# A nanobody against a Rhodospirillaceae sulfurtransferase

A methionine stands out on one face of this sulfurtransferase from a Rhodospirillaceae bacterium, offering a flexible, greasy side chain amid many charged ones. We start with a nanobody (VHH) modelled against that face. Every structure and binding change described here is computed, not measured.

Target sequence: MKSIAPAAALKLITAKTAMMIDVREADEYDYENIPGSLLQSLSFFDAELFPDLKDKTLIIMCKAGMRSAAVIKQLEEVGYSDIYNLEGGIVAWEEAKFETEGKKYEALDYQI

Starting nanobody: QVQLQESGGGLVEAGGSLRLSCLGSGLTFSNYEMGWFRQAPGKEREFVASIYWLGDLTNYADSVKGRFTISRDNAKNTVYLQMSSLKPEDTAVYYCAGFGFFDDVVWGQGTQVTVSS

Predicted complex (target, then binder):
């Protein structure tokens, strides 16, 4: 299984030469996500229904890299080869001080 | 209170080996994905390795793959990082991390690893 560090991943998604797929749950994504990433929750994942993206470079990510590894294993079984696990997931992304977006940055406005 | 305590850091020659330990207190260890991060002076903290709560899946940064091995002993509430073929660029403070339910991350205080050339 191939992996990619956050700095290298950022370069690829900024250049629009890779697609980042977030396999976490919708609530996790809504709270905080990597800008430009696309949500495809593992709980609804089916490799036969997954869009045919074999001609693209994919970066699969989750919280810490484990859920994304499970998705990559399934996609490799159906012929994906240009596919990478984001090393350490969004936790590592935040530790690298790269940008995130989501309701995390609005949470103080709705303190009830 | 949930806490993580690293140990086993020190000074080691390039090409040498070192084993780090991380003991958890106040947490049910088998409920946590565990990992190691490291921070060199003047740099951001970076991912090293992670391990699933049953120990059946592991993930490594490319920079350490084949040289470092993460493992866990849930009966002892401990995660290990076996480091071999150490390089000066592995010099850093190494942090144990626990990834609980929801977005909770627990960090240890760190242990210094220094690799001399």
């Amino acid at each position: 299984m191939k992996s990619i560090a956050p700095a290298a991943a950022l370069k690829l998604i900024t250049a629009k030469t890779a697609m980042m797929i977030d396999v976490r749950e919708a609530d996790e994504y809504d709270y905080e996500n990597i800008p430009g990433s696309l949500l495809q929750s593992l709980s609804f994942f089916d490799a036969e229904l997954f869009p045919d993206l074999k001609d693209k470079t994919l970066i699969i990510m989750c919280k810490a890299g484990m859920r994304s590894a499970a998705v990559i294993k399934q996609l490799e079984e159906v012929g994906y080869s240009d596919i990478y696990n984001l090393e350490g997931g969004i936790v590592a992304w935040e530790e690298a001080k790269f940008e995130t977006e989501g309701k995390k940055y609005e949470a103080l406005d709705y303190q009830i | 209170q949930v806490q993580l305590q690293e140990s086993g850091g020190g000074l080691v020659e390039a090409g040498g080996s070192l084993r780090l330990s991380c003991l958890g207190s106040g947490l049910t260890f088998s409920n946590y994905e565990m990992g190691w991060f490291r921070q060199a002076p003047g740099k951001e903290r970076e991912f090293v390795a992670s391990i699933y709560w049953l120990g059946d899946l592991t993930n490594y940064a490319d920079s350490v793959k084949g040289r470092f091995t993460i493992s866990r002993d849930n009966a002892k509430n401990t995660v290990y990082l076996q480091m071999s073929s150490l390089k000066p660029e592995d010099t850093a403070v190494y942090y144990c991390a626990g990834f609980g339910f929801f977005d909770d991350v627990v960090w240890g205080q760190g242990t210094q690893v220094t690799v001399s050339s």

Numbering runs sequentially along each chain, without an antibody scheme. The methionine is target M66, initially flanked by binder E33 in CDR1 and Y52 in CDR2. The binder's F37, F99, V105 and W107 gather around target V91. Elsewhere in the framework, R45 forms a salt bridge with target E95, F47 lies on target E87 and G88, and D62 hydrogen-bonds to target S3.

A script picks the swaps, and each variant is built on and compared with the baseline, the best design so far.

## Y52D/F99Y

The predicted effect of Y52D/F99Y is stronger binding. Binder D52 still leans on target M66, so that contact needs no ring. In CDR3, Y99 keeps the phenylalanine's seat on target A64 and V91 and also reaches K63, while F102 and D103 pick up target Y31. Broader CDR3 contact may explain the gain, though the swaps cannot be separated. Both carry forward.

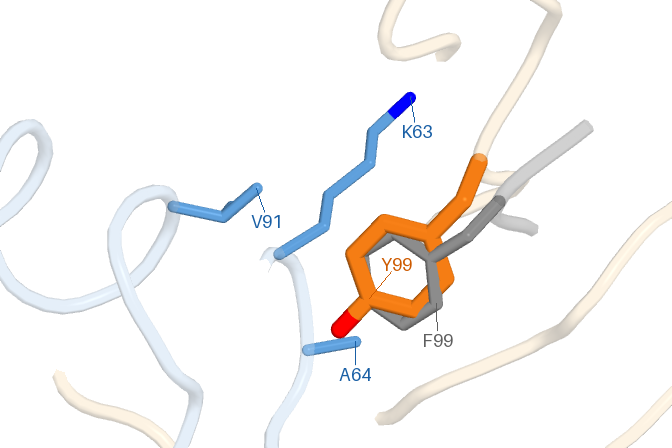
F99Y beside target K63, A64 and V91, with the old side chain gray, the new one orange and target residues blue. Throughout, dashed lines are the polar contacts of just the one model drawn; a bond that most other predictions lack is treated as absent in the text.

## S50V/F101Y

With S50V/F101Y, the predicted interaction is reinforced. Binder position 50, in CDR2, trades a hydrogen bond to the backbone of target A64 for nonpolar contact with M66, which binder L57 now joins. Y101, like the phenylalanine before it, only grazes target K63. Better burial of the methionine is a plausible reason, and this becomes the baseline.

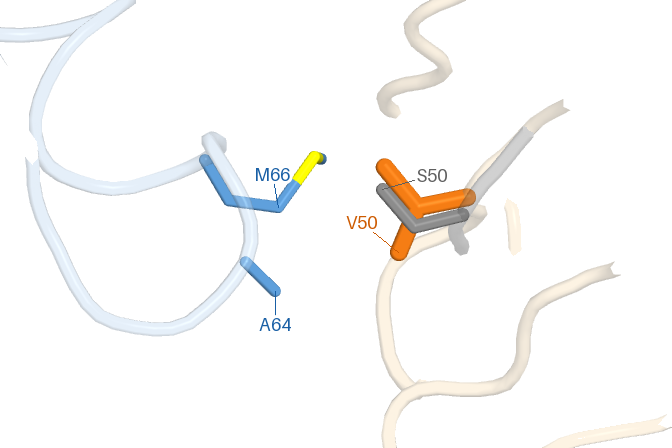
S50V with target A64 and M66.

## F102Y/V105L

When it comes to F102Y/V105L, predicted binding gets much worse. Binder F102 lay across target D27, E28 and Y31, with a backbone hydrogen bond to K63; the tyrosine merely brushes K63. L105 still meets target V91, but its extra bulk could be displacing CDR3. Neither swap is kept.

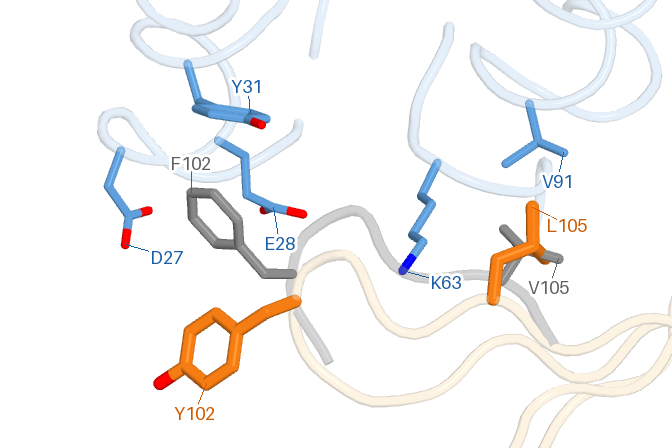
F102Y/V105L with target D27, E28, Y31, K63 and V91.

## V50N/L57M/G100E

In the V50N/L57M/G100E variant, the binder's computed hold is stronger. N50 does both jobs seen at this position, bonding to the backbone of target A64 while touching M66. The flexible M57 spans target M66 and A69, and E100 keeps the glycine's backbone bond to K63.

Nearby, binder Y101 gains a backbone bond to target K63 and now sits against E28 and R67, hydrogen-bonding to E28. Binder K65 bonds to target S3, while F102 leaves target Y31. No single swap can take the credit, and all three enter the baseline.

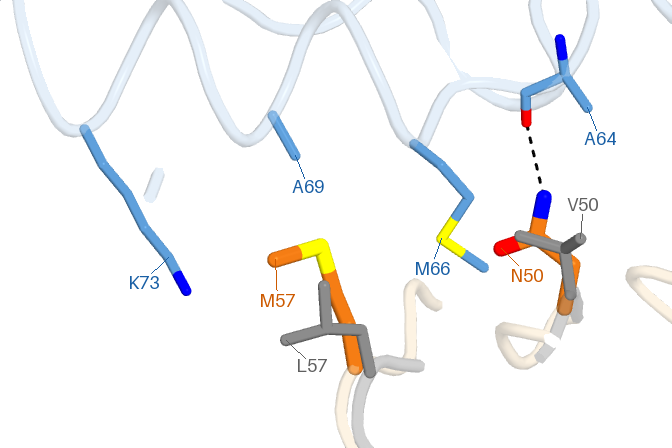
V50N and L57M with target A64, M66, A69 and K73.

## Y99S/Y101W

Y99S/Y101W is predicted to weaken binding sharply. Binder S99 hydrogen-bonds to target K63 but no longer covers A64 and V91. W101 keeps its backbone bond while shifting from target E28 and R67 to E25. The new polar contact seems poor compensation for what the tyrosines supplied.

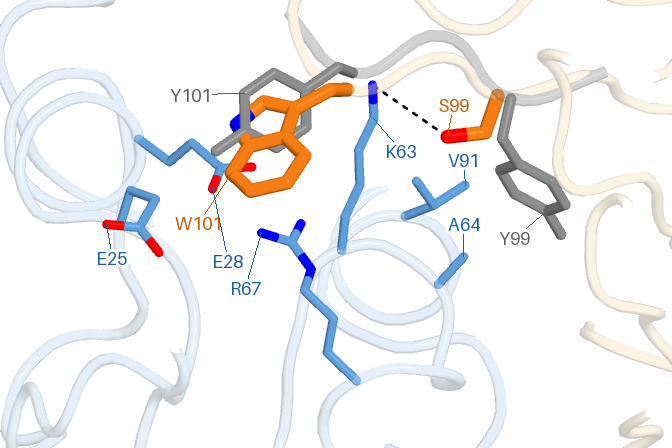
Y99S/Y101W with target E25, E28, K63, A64, R67 and V91.

## D52L/Y101Q

Due to D52L/Y101Q, the modelled interaction is badly undermined. Leucine looks a natural partner for target M66, yet L52 only preserves a contact the aspartate already made. Binder Q101 stays against target E28 and bonded to K63, but loses the E28 hydrogen bond and R67. Either swap could be responsible.

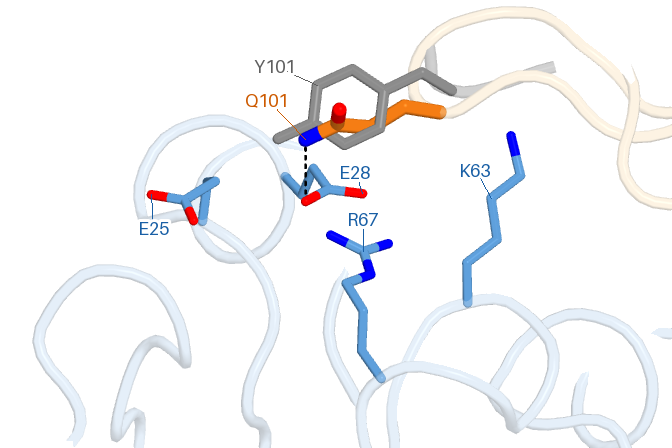
Y101Q with target E25, E28, K63 and R67.

## Y99A/Y101F

For Y99A/Y101F, predicted binding is far worse. Binder A99 is too short to cover target A64 and V91. F101 meets target E25 and R67 but has no hydroxyl to offer E28. Again a small residue at 99 leaves a nonpolar patch uncovered, which probably contributes.

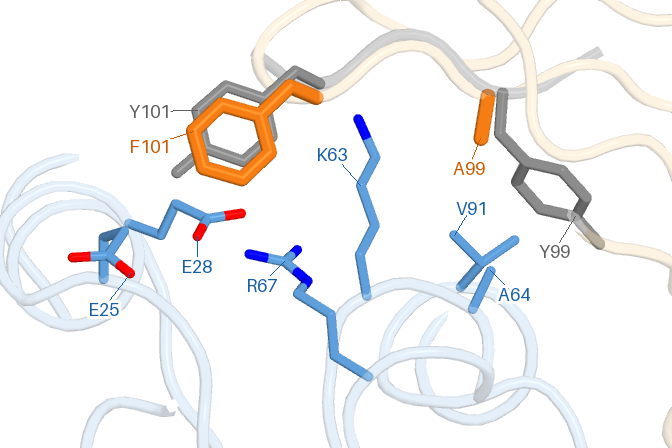
Y99A/Y101F with target E25, E28, K63, A64, R67 and V91.

## M57W/E100R/F102R

In the M57W/E100R/F102R variant, the expected hold is weaker. Binder R102 forms a salt bridge with target D27, replacing the ring's contact with D27 and E28, and R100 retains the backbone bond to K63. W57 abandons target M66 and A69 for K73. An exposed salt bridge competes with water and may not repay the lost packing.

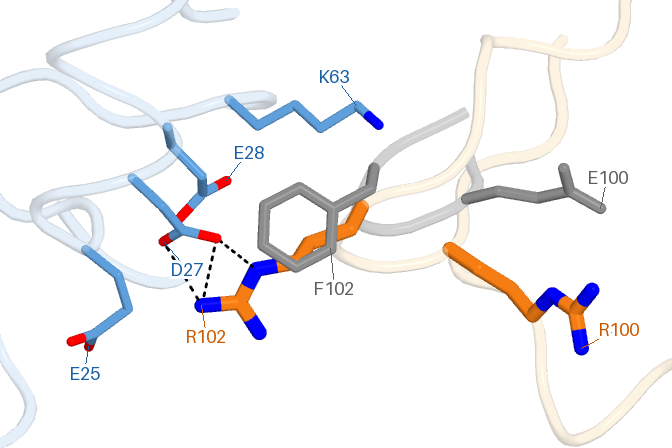
E100R and F102R with target E25, D27, E28 and K63.

## Y99R/Y101E

The expected effect of Y99R/Y101E is much weaker binding. The complex has no reliable placement, so its contacts cannot be read. Judging from the baseline, arginine would put a charge on the target's nonpolar A64 and V91, and glutamate would face the like-charged target E28.

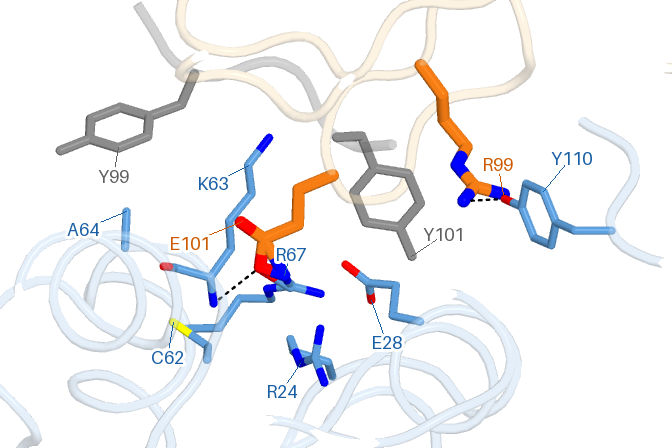
Y99R/Y101E with target R24, E28, C62, K63, A64, R67 and Y110.

## N59S/Y101L/D103I

N59S/Y101L/D103I undermines the predicted interaction. Binder position 59, in CDR2, is peripheral with either side chain, and I103 preserves the backbone bond to target K63. The clearest change is at L101, which loses its hydrogen bonds and only skims target E28 and R67, though that need not be the cause.

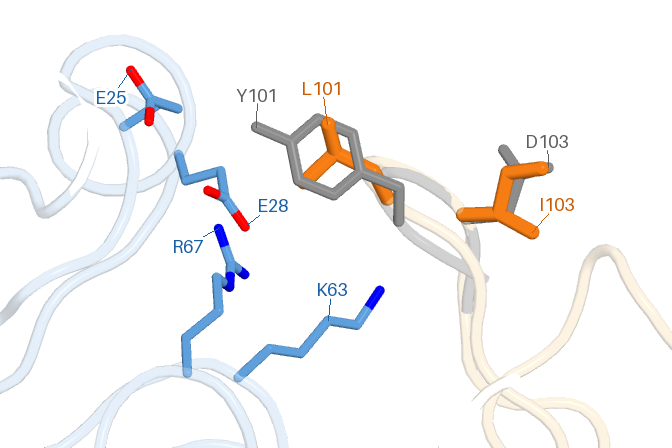
Y101L and D103I with target E25, E28, K63 and R67.

## N50D/Y101L/F102Y

With N50D/Y101L/F102Y, predicted binding stays about where it was. Binder D50 keeps target M66 but loses the A64 bond, as expected of a side chain that cannot normally donate one. L101 retains only its backbone bond to target K63, and Y102 leaves D27 and E28. The contacts do not explain why these losses cost so little. The baseline stands.

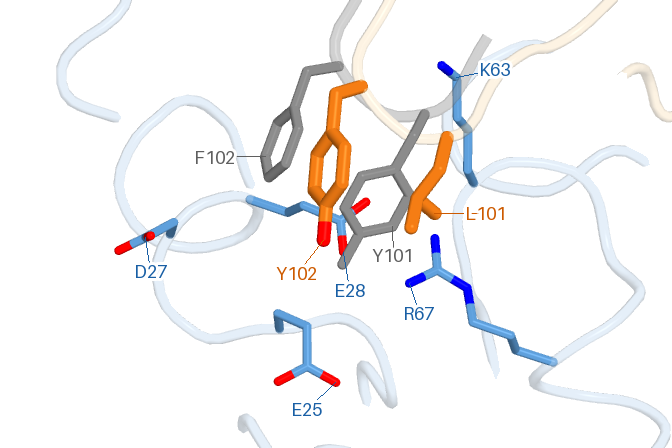
Y101L and F102Y with target E25, D27, E28, K63 and R67.

## Y101H/F102Y

In the Y101H/F102Y variant, the computed hold is essentially unchanged, so the baseline stays. Binder H101 keeps just the backbone bond to target K63, E100 loses its own, and Y102 hardly reaches the target. Y101 is thus replaceable, at least alongside F102Y. Tolerance of Y102 also casts suspicion on V105L in the earlier pair, although that baseline differed.

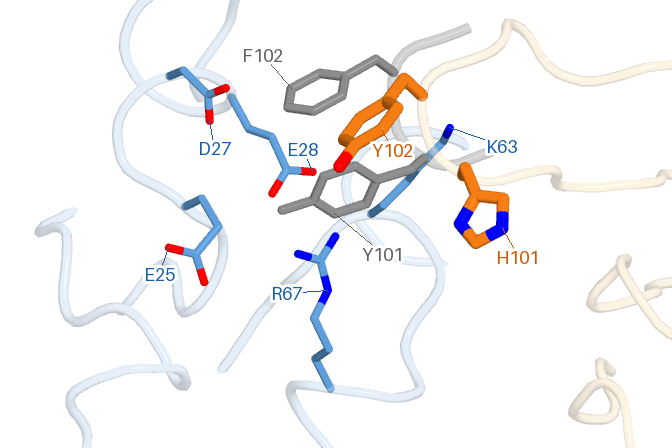
Y101H/F102Y with target E25, D27, E28, K63 and R67.

## N50S/M57L

The predicted effect of N50S/M57L is far weaker binding. Both swaps restore starting residues. Binder S50 makes only glancing contact with target A64 and M66, L57 slips off A69 and largely off M66, and Y101 loses its backbone bond to K63. A loose fit around the methionine may unsettle CDR3 too.

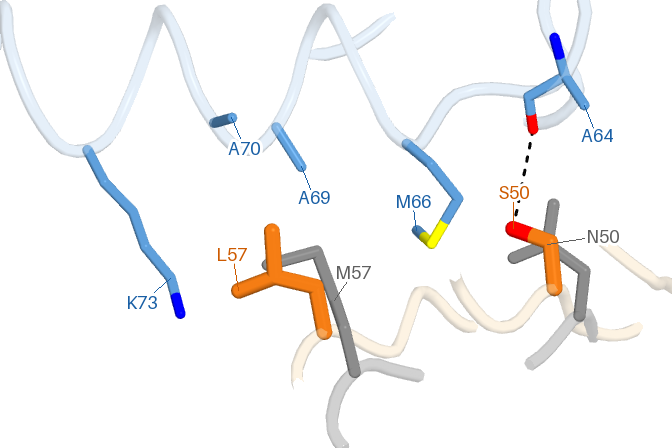
N50S/M57L with target A64, M66, A69, A70 and K73.

## N50S/F102P

Due to N50S/F102P, the predicted interaction is severely undermined. Here binder S50 does bond to target A64, but both it and M57 lose M66, which N59 takes up. P102 makes no lasting contact, and Y101 gives up target K63 and R67 while bonding to D27. Proline may distort the loop, and the A64 bond is apparently not enough.

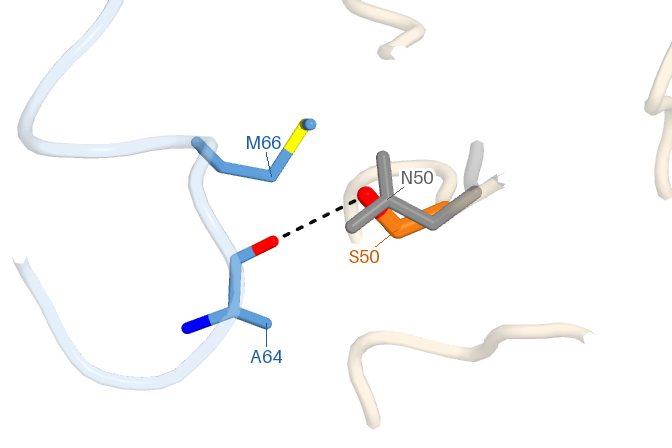
N50S beside target A64 and M66.

## E33L/Y101F

When it comes to E33L/Y101F, modelled binding gets much worse, and no trustworthy arrangement emerges. Binder E33 lay against target M66, where leucine might seem at home. Since the binder docked with F101 in earlier designs, I suspect E33L, though it is never tested alone.

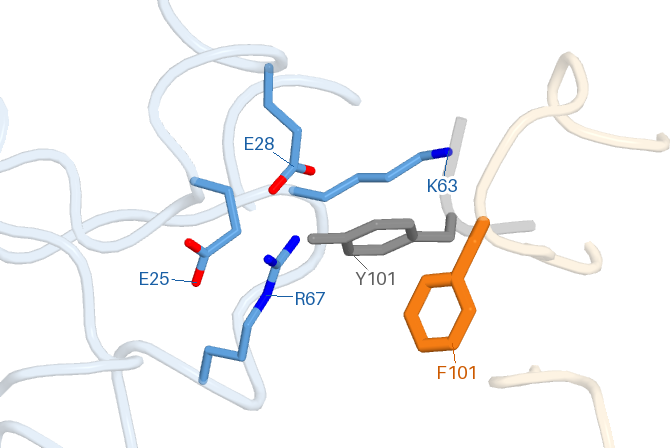
Y101F laid onto the earlier design's pose, with target E25, E28, K63 and R67.

## N50S/E100G

In the N50S/E100G variant, the predicted hold is weaker. Binder S50 sits loosely by target A64 and M66, while G100 keeps its backbone bond to K63. CDR3 rearranges: F102 and D103 engage target Y31, F102 bonds to K63 in place of Y101 and D103, and Y101 leaves R67. Every return to S50 has lost ground, suggesting that serine is too short to hold M66 well.

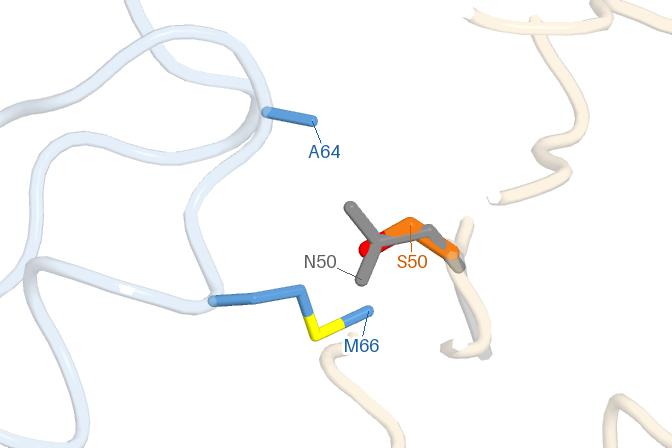
N50S near target A64 and M66.

## N50H/I51L

N50H/I51L is expected to weaken binding greatly, and the nanobody's position becomes uncertain. Binder I51 had only marginal contact with target M66, so its swap may act through the shape of CDR2. Histidine may also be too bulky where N50 fits between target A64 and M66.

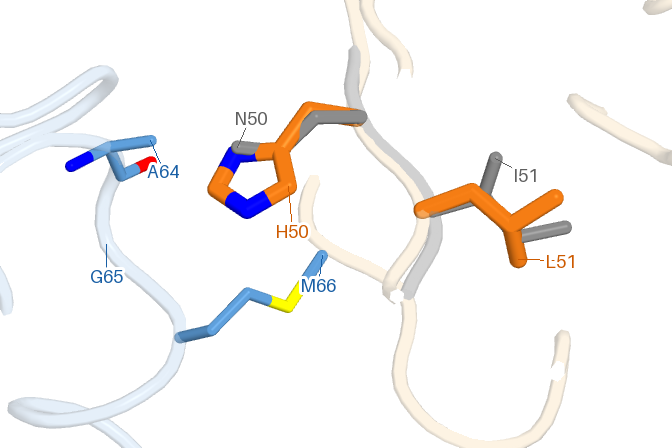
N50H/I51L laid onto the earlier design's pose, with target A64, G65 and M66.

## N50D/Y99D

With N50D/Y99D, the computed interaction is deeply undermined, leaving no dependable model of the complex. D50 was tolerated in another combination, which points toward Y99D or the pairing. Aspartate at binder 99 would replace a ring on target A64 and V91 with a charge that is costly to bury.

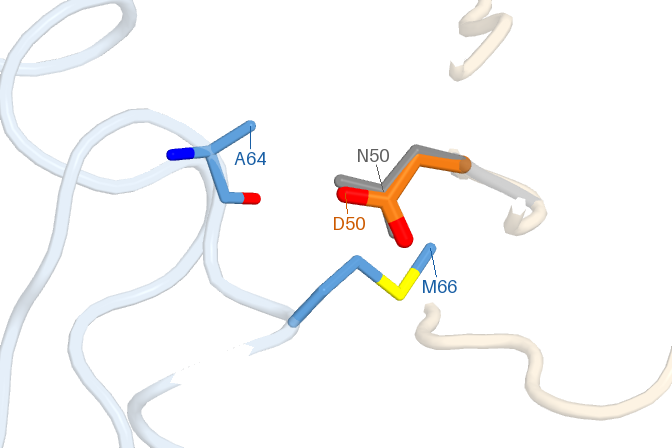
N50D laid onto the earlier design's pose, with target A64 and M66.

## N50F/D52G/D103L

For N50F/D52G/D103L, predicted binding is far worse, with no well-defined docking. Binder F50 could crowd target A64 and M66, while G52 removes a side chain that touched M66. D103 bonded to target K63 through its backbone, which leucine could in principle still do. The causes cannot be separated.

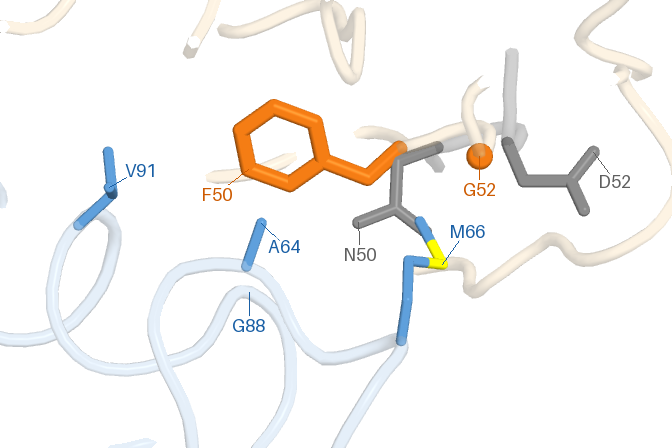
N50F and D52G with target A64, M66, G88 and V91.

## What this target wants from a binder

The best design is the baseline reached with V50N/L57M/G100E, which differs from the start by S50N/Y52D/L57M/F99Y/G100E/F101Y. It is predicted to bind far better than the start, with moderate confidence in the modelled interface.

Final nanobody: QVQLQESGGGLVEAGGSLRLSCLGSGLTFSNYEMGWFRQAPGKEREFVANIDWLGDMTNYADSVKGRFTISRDNAKNTVYLQMSSLKPEDTAVYYCAGYEYFDDVVWGQGTQVTVSS

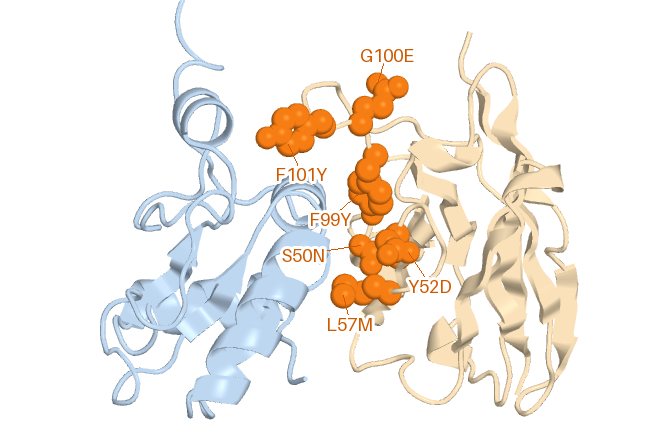
The whole final complex, with the target pale blue, the binder pale orange and side chains that differ from the start as orange spheres.

The predictions favor a close fit around target M66, supplied by binder E33, N50, D52 and M57. Position 50 seems to suit a medium-sized side chain, ideally one that also bonds to the backbone of target A64. At 57, flexible methionine reaches both M66 and A69.

They also favor an aromatic ring at binder 99 over target A64 and V91, with V105 alongside. The untouched framework extends that patch through F37, F47 and W107, and R45 pairs with target E95.

Target K63 is held by the backbone of binder 100, 101 and 103, so loop shape probably matters as much as side-chain identity there. Y101 and F102 fit the target's D27, E28 and R67 edge, although leucine or histidine at 101 is tolerated alongside Y102.

The predictions argue against small or charged residues at binder 99, serine or rings at 50, tryptophan at 57, proline at 102, and leucine at 33, 52 or 105. Since the swaps always came in groups, each of these warnings is an inference.